Biochemist: Which surface of the target, protein YffB, does this nanobody cover? Here are the sequences, each numbered sequentially, with no antibody numbering scheme.

Target: MIRIYGIRNCDSMKKAFAWLDAHDVTYEFHDYKKHGIEPATLTRWLTRAARSELINTRGTTWRKLNDTDKTIDNDADAVALMAAHPSLIKRPVIDTEEGVLLVGFDAARYATALRGGQGE

Starting binder: EVQLLESGGGLVQPGGSLRLSCAASGFRVSKYPMSWVRQAPGKGPEWVSGITGGRGKTYYADSVQGRFTISRDNSKNTLYLQMNSLRAEDTAVYYCARFKYFYGGGEFPLDAIRSRGQGTLVTVSS

In silico complex, binder last:
């Protein structure tokens, strides 16, 4: 079972859902807005992705933060920020029991990672 | 070919019990989110109970919590619904459904149904 994280009705989420459906891949969807996100999950993701890969700095939520909140000195600061403001977290995020982490939708990366690891 | 065949419906008095079965073929019930969905005469479909793939965590609609039990037998590839303390408002056609996905926290949206059977009628009447 794979878990896909994000926010409903986002274009990249719609593309990811369409890809998963077309390839008969079932999933558990975790909606950031409905359920937030556990700090432990974010901590685990940071062992496999850089802070800049997970945090969305182009949206309204980022622009509303004061300068102190925007100062991220370490992973613990990043976890606290994303847990407090889940809309900052990039989407989709695919997290599998096998340890695969995919940030953002990319059909080639999905095909490689979710259908048995075949390159070109 | 995916097939779902519900059985076990019938006429029962209020307070009675029934056990519904759903025989599946073309896929393994243990690998997919599965649910029972019911449709009363003249009404839209209502989700009743679900079981996740893998570990098989179970969830129930508030209207049936404590009265109904969803289970599966992986060796028989069969999903079950044990219905106890039946009420007139439980009268419906009951469908077994295989889902494309579910939301964390046990929400099985009806638009996520990928396949369902033809249903089995449960009538609760004195």
């Amino acid at each position: 079972m794979i878990r896909i994280y994000g926010i409903r009705n986002c274009d990249s989420m719609k593309k990811a859902f369409a890809w998963l459906d077309a390839h008969d891949v079932t999933y558990e969807f975790h909606d950031y807005k409905k359920h937030g996100i556990e700090p432990a999950t974010l901590t685990r993701w940071l062992t496999r992705a850089a802070r800049s890969e997970l945090i969305n700095t182009r949206g309204t939520t980022w622009r509303k933060l004061n300068d102190t909140d925007k100062t991220i000195d370490n992973d613990a600061d990043a976890v606290a920020l994303m847990a407090a403001h889940p809309s900052l977290i990039k989407r989709p995020v695919i997290d599998t029991e096998e340890g695969v982490l995919l940030v953002g939708f990319d059909a080639a990366r999905y095909a490689t990672a979710l259908r048995g690891g075949q390159g070109e | 070919e995916v097939q779902l065949l519900e059985s076990g419906g019938g006429l029962v008095q209020p307070g009675g019990s029934l056990r519904l079965s759903c025989a599946a073929s073309g896929f393994r019930v243990s690998k997919y989110p599965m649910s029972w969905v019911r449709q009363a005469p003249g009404k839209g479909p209502e989700w009743v109970s679900g079981i996740t793939g893998g570990r098989g965590k179970t969830y129930y609609a508030d209207s049936v919590q404590g009265r109904f039990t969803i289970s599966r037998d992986n060796s028989k590839n069969t999903l079950y619904l044990q219905m106890n303390s039946l009420r007139a408002e439980d009268t419906a056609v009951y469908y077994c459904a295989r889902f494309k996905y579910f939301y964390g926290g046990g929400e099985f949206p009806l638009d996520a149904i990928r396949s369902r059977g033809q249903g089995t009628l449960v009538t609760v009447s004195s």

Structural biologist: It covers the target's strand from Tyr27 to His30, the preceding loop, and nearby residues including Met1, Arg8, Asp21 and Lys34, mainly through its CDR3 loop. All the structures and binding effects here are computed, not measured.

Biochemist: Assume we swap binder tyrosine 32 to arginine. Is binding predicted to drop?

Structural biologist: Yes, it's predicted to drop. Tyr32, in CDR1, rests against target Thr26. With arginine there is no reliably modelled complex, so lost packing is only a possible cause. Tyrosine stays.

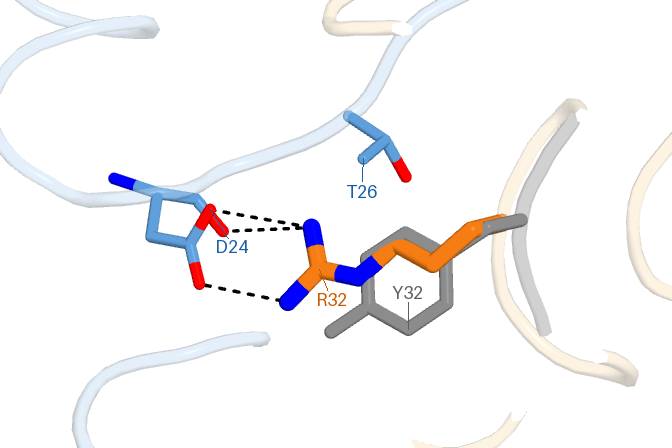
Binder tyrosine 32 (gray) to arginine (orange), with target Asp24 and Thr26 (blue). Dashes in these pictures mark polar contacts in a single prediction; a bond that most other predictions lack is treated as absent in the text.

Biochemist: True or false: the arginine 98 to histidine variant would outperform the working design.

Structural biologist: False, it's expected to underperform, so arginine stays. Arg98, in CDR3, has no consistent contact with the target, and the variant's placement is uncertain, so the contacts don't explain the loss.

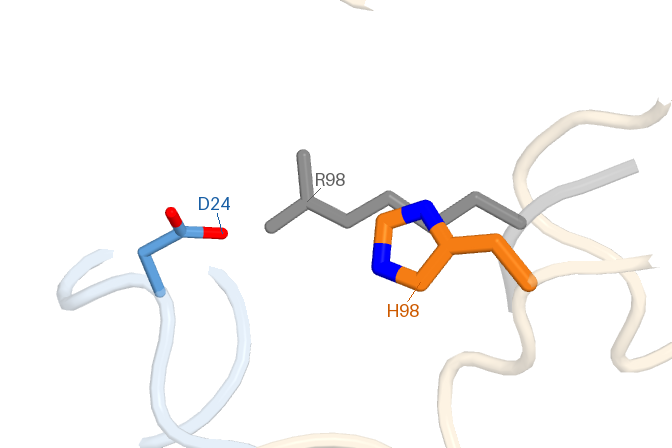
Binder arginine 98 to histidine, with target Asp24.

Biochemist: Would glycine 53 to proline make a stronger or a weaker candidate?

Structural biologist: Stronger, by prediction, and it joins the working design. In CDR2, glycine only grazes target Met1, whereas proline's ring offers that hydrophobic residue a surface to lean on, which probably helps. Binder Lys100 also gains a hydrogen bond from its backbone to target Thr26.

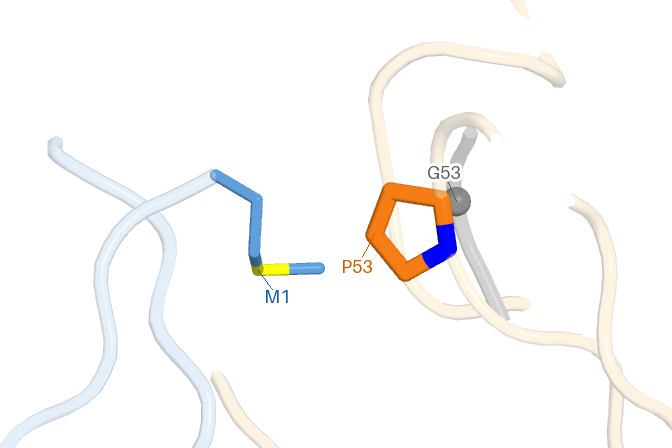
Binder glycine 53 to proline, with target Met1.

Biochemist: Would you keep or drop phenylalanine 102 to methionine?

Structural biologist: Either way; predicted binding hardly shifts, so phenylalanine stays. Both residues at this CDR3 position lie against target Met1 and Glu28 and form backbone hydrogen bonds with target Tyr27 and Phe29. Methionine seems large and hydrophobic enough to stand in for the ring.

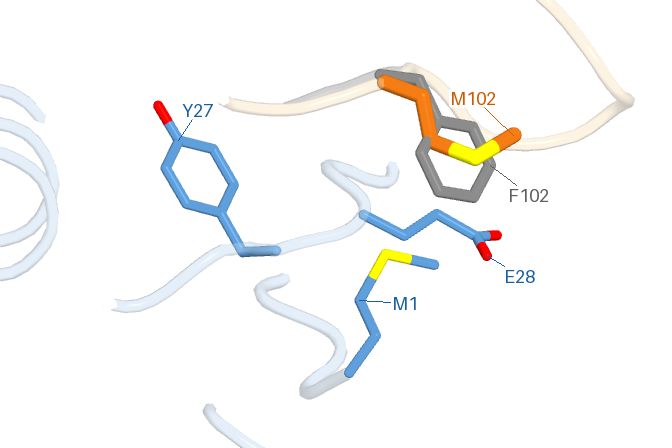
Binder phenylalanine 102 to methionine, with target Met1, Tyr27 and Glu28.

Biochemist: Suppose we change tyrosine 101 to glutamine. Does predicted binding fall?

Structural biologist: Yes, it's predicted to fall sharply, so the swap is left out. Tyr101, in CDR3, sets its ring against target Tyr27. Flexible, polar glutamine may be a poor substitute in that aromatic contact, though the variant can't be placed with confidence.

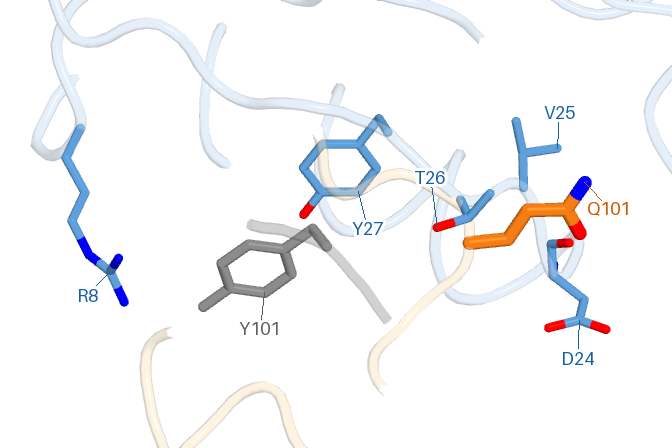
Binder tyrosine 101 to glutamine, overlaid on the earlier design's pose, with target Arg8 and Asp24 through Tyr27.

Biochemist: True or false: proline 53 to isoleucine would beat the working design.

Structural biologist: False, it's predicted to do worse, and proline stays. Pro53 nestles against target Met1, while isoleucine yields no dependable arrangement. Hydrophobicity alone seems insufficient; proline's compact shape or constrained backbone may matter.

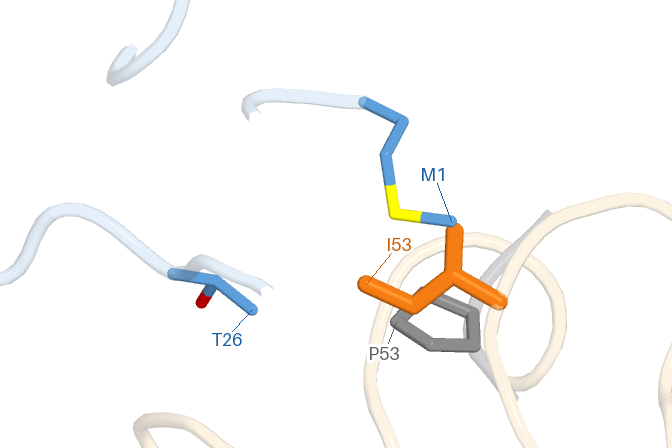
Binder proline 53 to isoleucine, with target Met1 and Thr26.

Biochemist: Is the glycine 104 to serine variant a stronger or a weaker candidate?

Structural biologist: Much stronger, the prediction says, and serine is carried forward. In CDR3, Gly104 hydrogen-bonds through its backbone to target Phe29 and His35. Serine keeps those bonds, adds others to target Glu28 and the Phe29 backbone, and fits against target Glu28 and His30. Its small hydroxyl side chain apparently engages polar groups that glycine leaves unused.

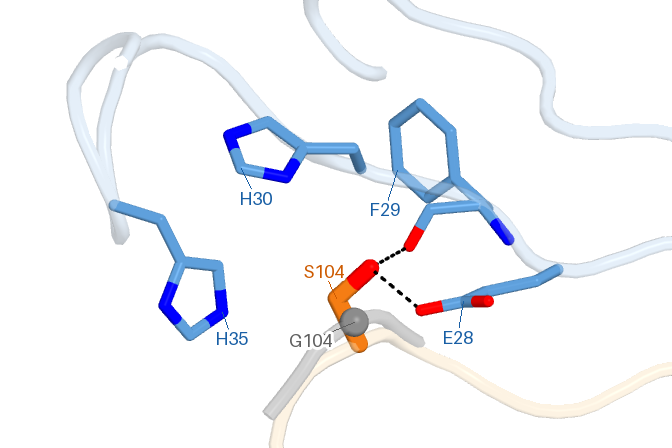
Binder glycine 104 to serine, with target Glu28, Phe29, His30 and His35.

Biochemist: Would you keep tyrosine 101 to histidine, or drop it?

Structural biologist: Either would do; computed binding is about level, so tyrosine remains. Histidine preserves the ring contact with target Tyr27 and adds a hydrogen bond to it. Binder Pro33 gains contact with target Thr26, but binder Lys100 loses its bond to that residue, and binder Ser104 stops packing against target Glu28. These changes may cancel.

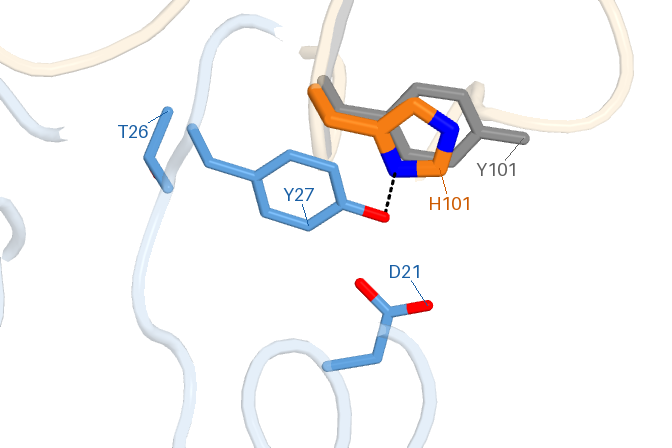
Binder tyrosine 101 to histidine, with target Asp21, Thr26 and Tyr27.

Biochemist: Assume arginine 114 to tyrosine is introduced. Is binding predicted to drop?

Structural biologist: Yes, a drop is predicted, so arginine stays. Arg114, in CDR3, forms a salt bridge with target Asp24, while tyrosine finds no lasting contact. Binder Arg98 picks up that aspartate, but binder Lys100 loses its salt bridge to target Asp21, a disturbance that may contribute to the cost.

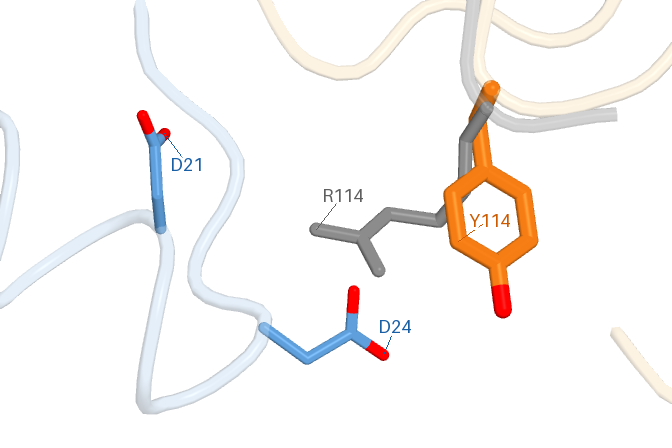
Binder arginine 114 to tyrosine, with target Asp21 and Asp24.

Biochemist: True or false: lysine 100 to histidine would outperform the working design.

Structural biologist: False, they roughly tie in predicted binding, and lysine stays. At this CDR3 position, histidine trades the salt bridge with target Asp21 for a hydrogen bond, adds packing against target Asp24 and Val25, and bonds through its backbone to target Tyr27 instead of Thr26. Binder Pro33 also meets target Thr26. Broader contact may offset the lost charge pairing.

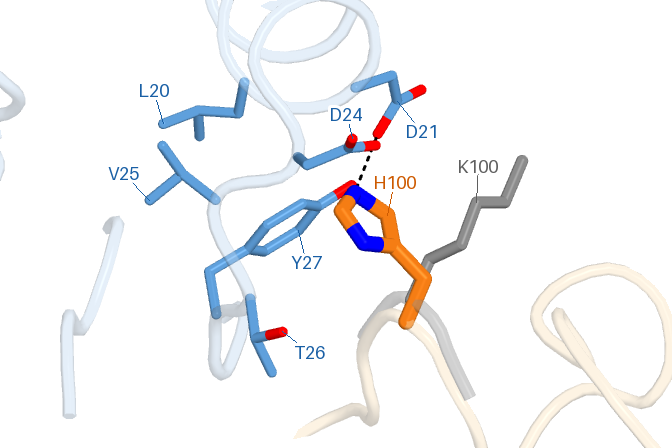
Binder lysine 100 to histidine, with target Leu20, Asp21 and Asp24 through Tyr27.

Biochemist: Would arginine 114 to asparagine be stronger or weaker?

Structural biologist: Neither; it's modelled as about equivalent, so arginine remains. The shorter, neutral asparagine gives up the salt bridge to target Asp24 without a steady replacement, which suggests that bridge is dispensable.

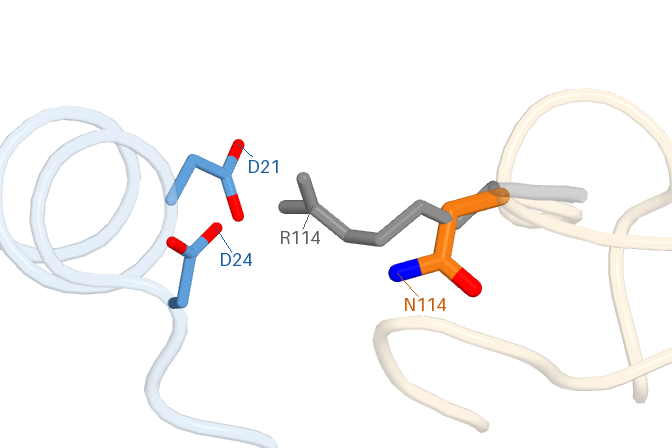
Binder arginine 114 to asparagine, with target Asp21 and Asp24.

Biochemist: Keep or drop tyrosine 101 to tryptophan?

Structural biologist: Keep it; predicted binding improves, and it enters the working design. Where tyrosine lies against target Tyr27, the larger double ring also reaches target Arg8 and Phe29, plausibly covering more surface. Elsewhere, binder Tyr32 gains a hydrogen bond to target Asp24, binder Tyr103 meets target Lys34, and binder Asp111 forms a salt bridge with target Arg8.

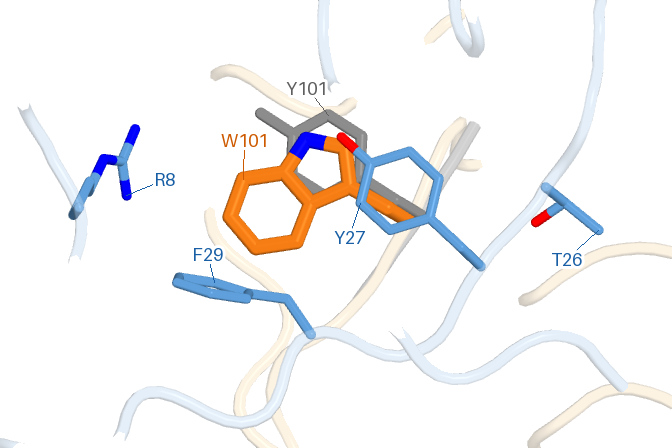
Binder tyrosine 101 to tryptophan, with target Arg8, Thr26, Tyr27 and Phe29.

Biochemist: Suppose we swap phenylalanine 102 to asparagine. Is binding expected to weaken?

Structural biologist: Yes, it's expected to weaken, so phenylalanine stays. The backbone bonds to target Tyr27 and Phe29 survive, but the packing against target Met1 and Glu28 goes. Binder Pro53 also loses target Met1, and binder Ser104 its hydrogen bond to target Glu28. Asparagine is probably too small and polar here.

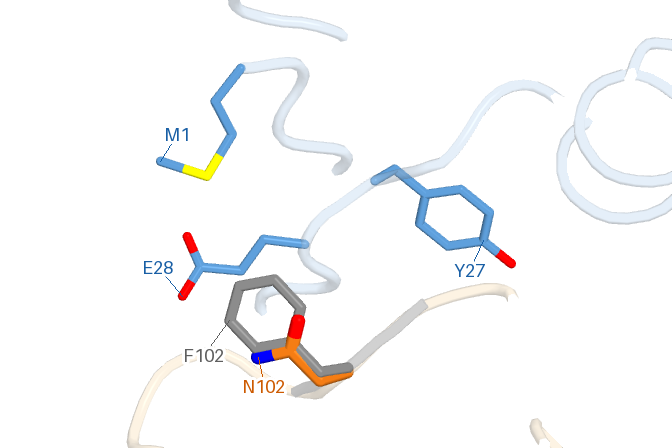
Binder phenylalanine 102 to asparagine, with target Met1, Tyr27 and Glu28.

Biochemist: True or false: serine 104 to arginine would beat the working design.

Structural biologist: False, the prediction is about a tie, and serine stays. Arginine retains the packing against target Glu28 and His30 and the backbone bonds. It loses the hydrogen bond to target Glu28, perhaps compensating with one to target His30 and a salt bridge to target Glu38.

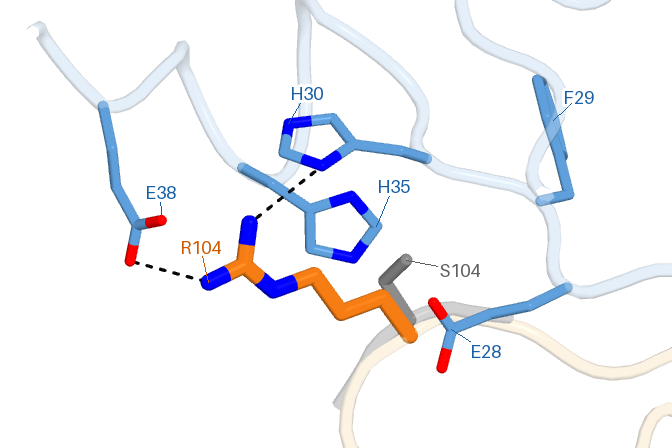
Binder serine 104 to arginine, with target Glu28, Phe29, His30, His35 and Glu38.

Biochemist: Does arginine 114 to lysine give a stronger or a weaker candidate?

Structural biologist: Neither; predicted binding is similar, so arginine stays. In the working design, Arg114 now forms salt bridges with target Asp21 and Asp24 and hydrogen-bonds to the Asp21 backbone. Lysine, also positive, keeps only the Asp24 bridge, so the extra contacts seem to add little.

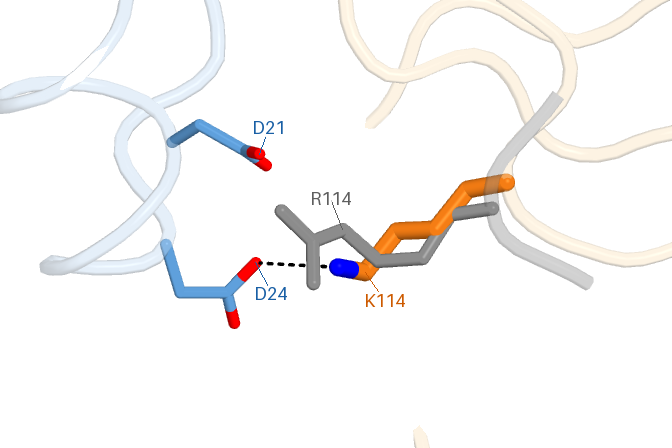
Binder arginine 114 to lysine, with target Asp21 and Asp24.

Biochemist: Would you keep or drop tryptophan 101 to leucine?

Structural biologist: Drop it; predicted binding suffers badly. Leucine still touches target Tyr27 but misses Arg8 and Phe29. The contacts that binder Tyr32, Tyr103 and Asp111 gain alongside tryptophan vanish too. A smaller, branched side chain apparently can't replace a broad, flat ring.

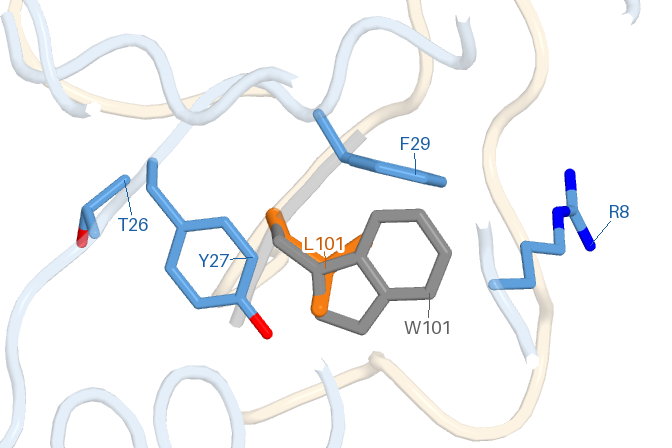
Binder tryptophan 101 to leucine, with target Arg8, Thr26, Tyr27 and Phe29.

Biochemist: Assume we change arginine 114 to histidine. Is binding predicted to drop?

Structural biologist: No, it's predicted to stay about level, and arginine remains. Histidine gives up the bonds to both target aspartates and merely brushes Asp24, again suggesting that charge pairing from this position is optional.

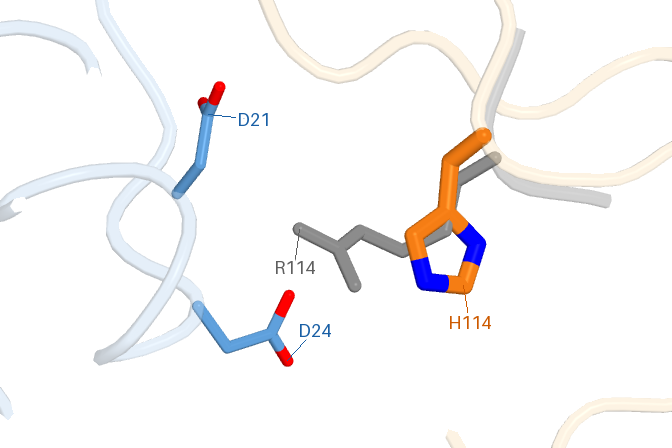
Binder arginine 114 to histidine, with target Asp21 and Asp24.

Biochemist: Which design ranks highest overall?

Structural biologist: The one combining glycine 53 to proline, glycine 104 to serine and tyrosine 101 to tryptophan. Its predicted binding is far better than the starting binder's, and its interface is confidently modelled.

Its sequence: EVQLLESGGGLVQPGGSLRLSCAASGFRVSKYPMSWVRQAPGKGPEWVSGITPGRGKTYYADSVQGRFTISRDNSKNTLYLQMNSLRAEDTAVYYCARFKWFYSGGEFPLDAIRSRGQGTLVTVSS

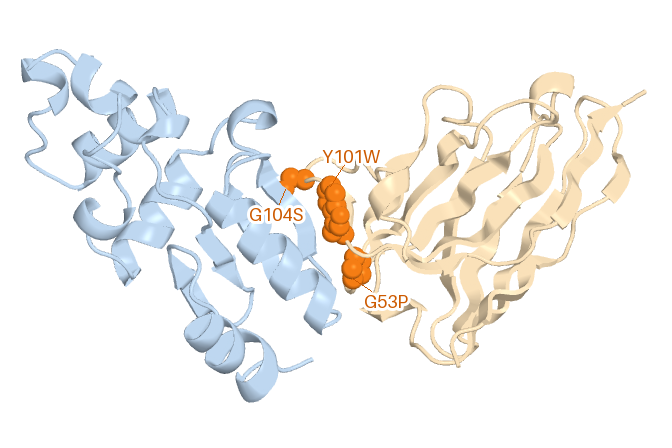
The whole final complex, with the target pale blue, the binder pale orange and side chains that differ from the start as orange spheres.

Biochemist: So what does this target want from a binder?

Structural biologist: The predictions favor a CDR3 that pairs its backbone with the target strand at Tyr27 and Phe29, through binder positions 102 and 104. Around that pairing, they favor an aromatic ring at binder position 101, preferably tryptophan; a large hydrophobic residue at 102, phenylalanine or methionine; and a hydrogen-bonding side chain at 104, serine or arginine. In CDR2, they favor proline at 53 against target Met1.

Facing the target's aspartates, the binder has more latitude: lysine or histidine at 100, and arginine, lysine, asparagine or histidine at 114. The predictions argue most strongly against glutamine or leucine at 101 and glycine at 104. They also disfavor asparagine at 102, glycine or isoleucine at 53, arginine at 32, histidine at 98 and tyrosine at 114.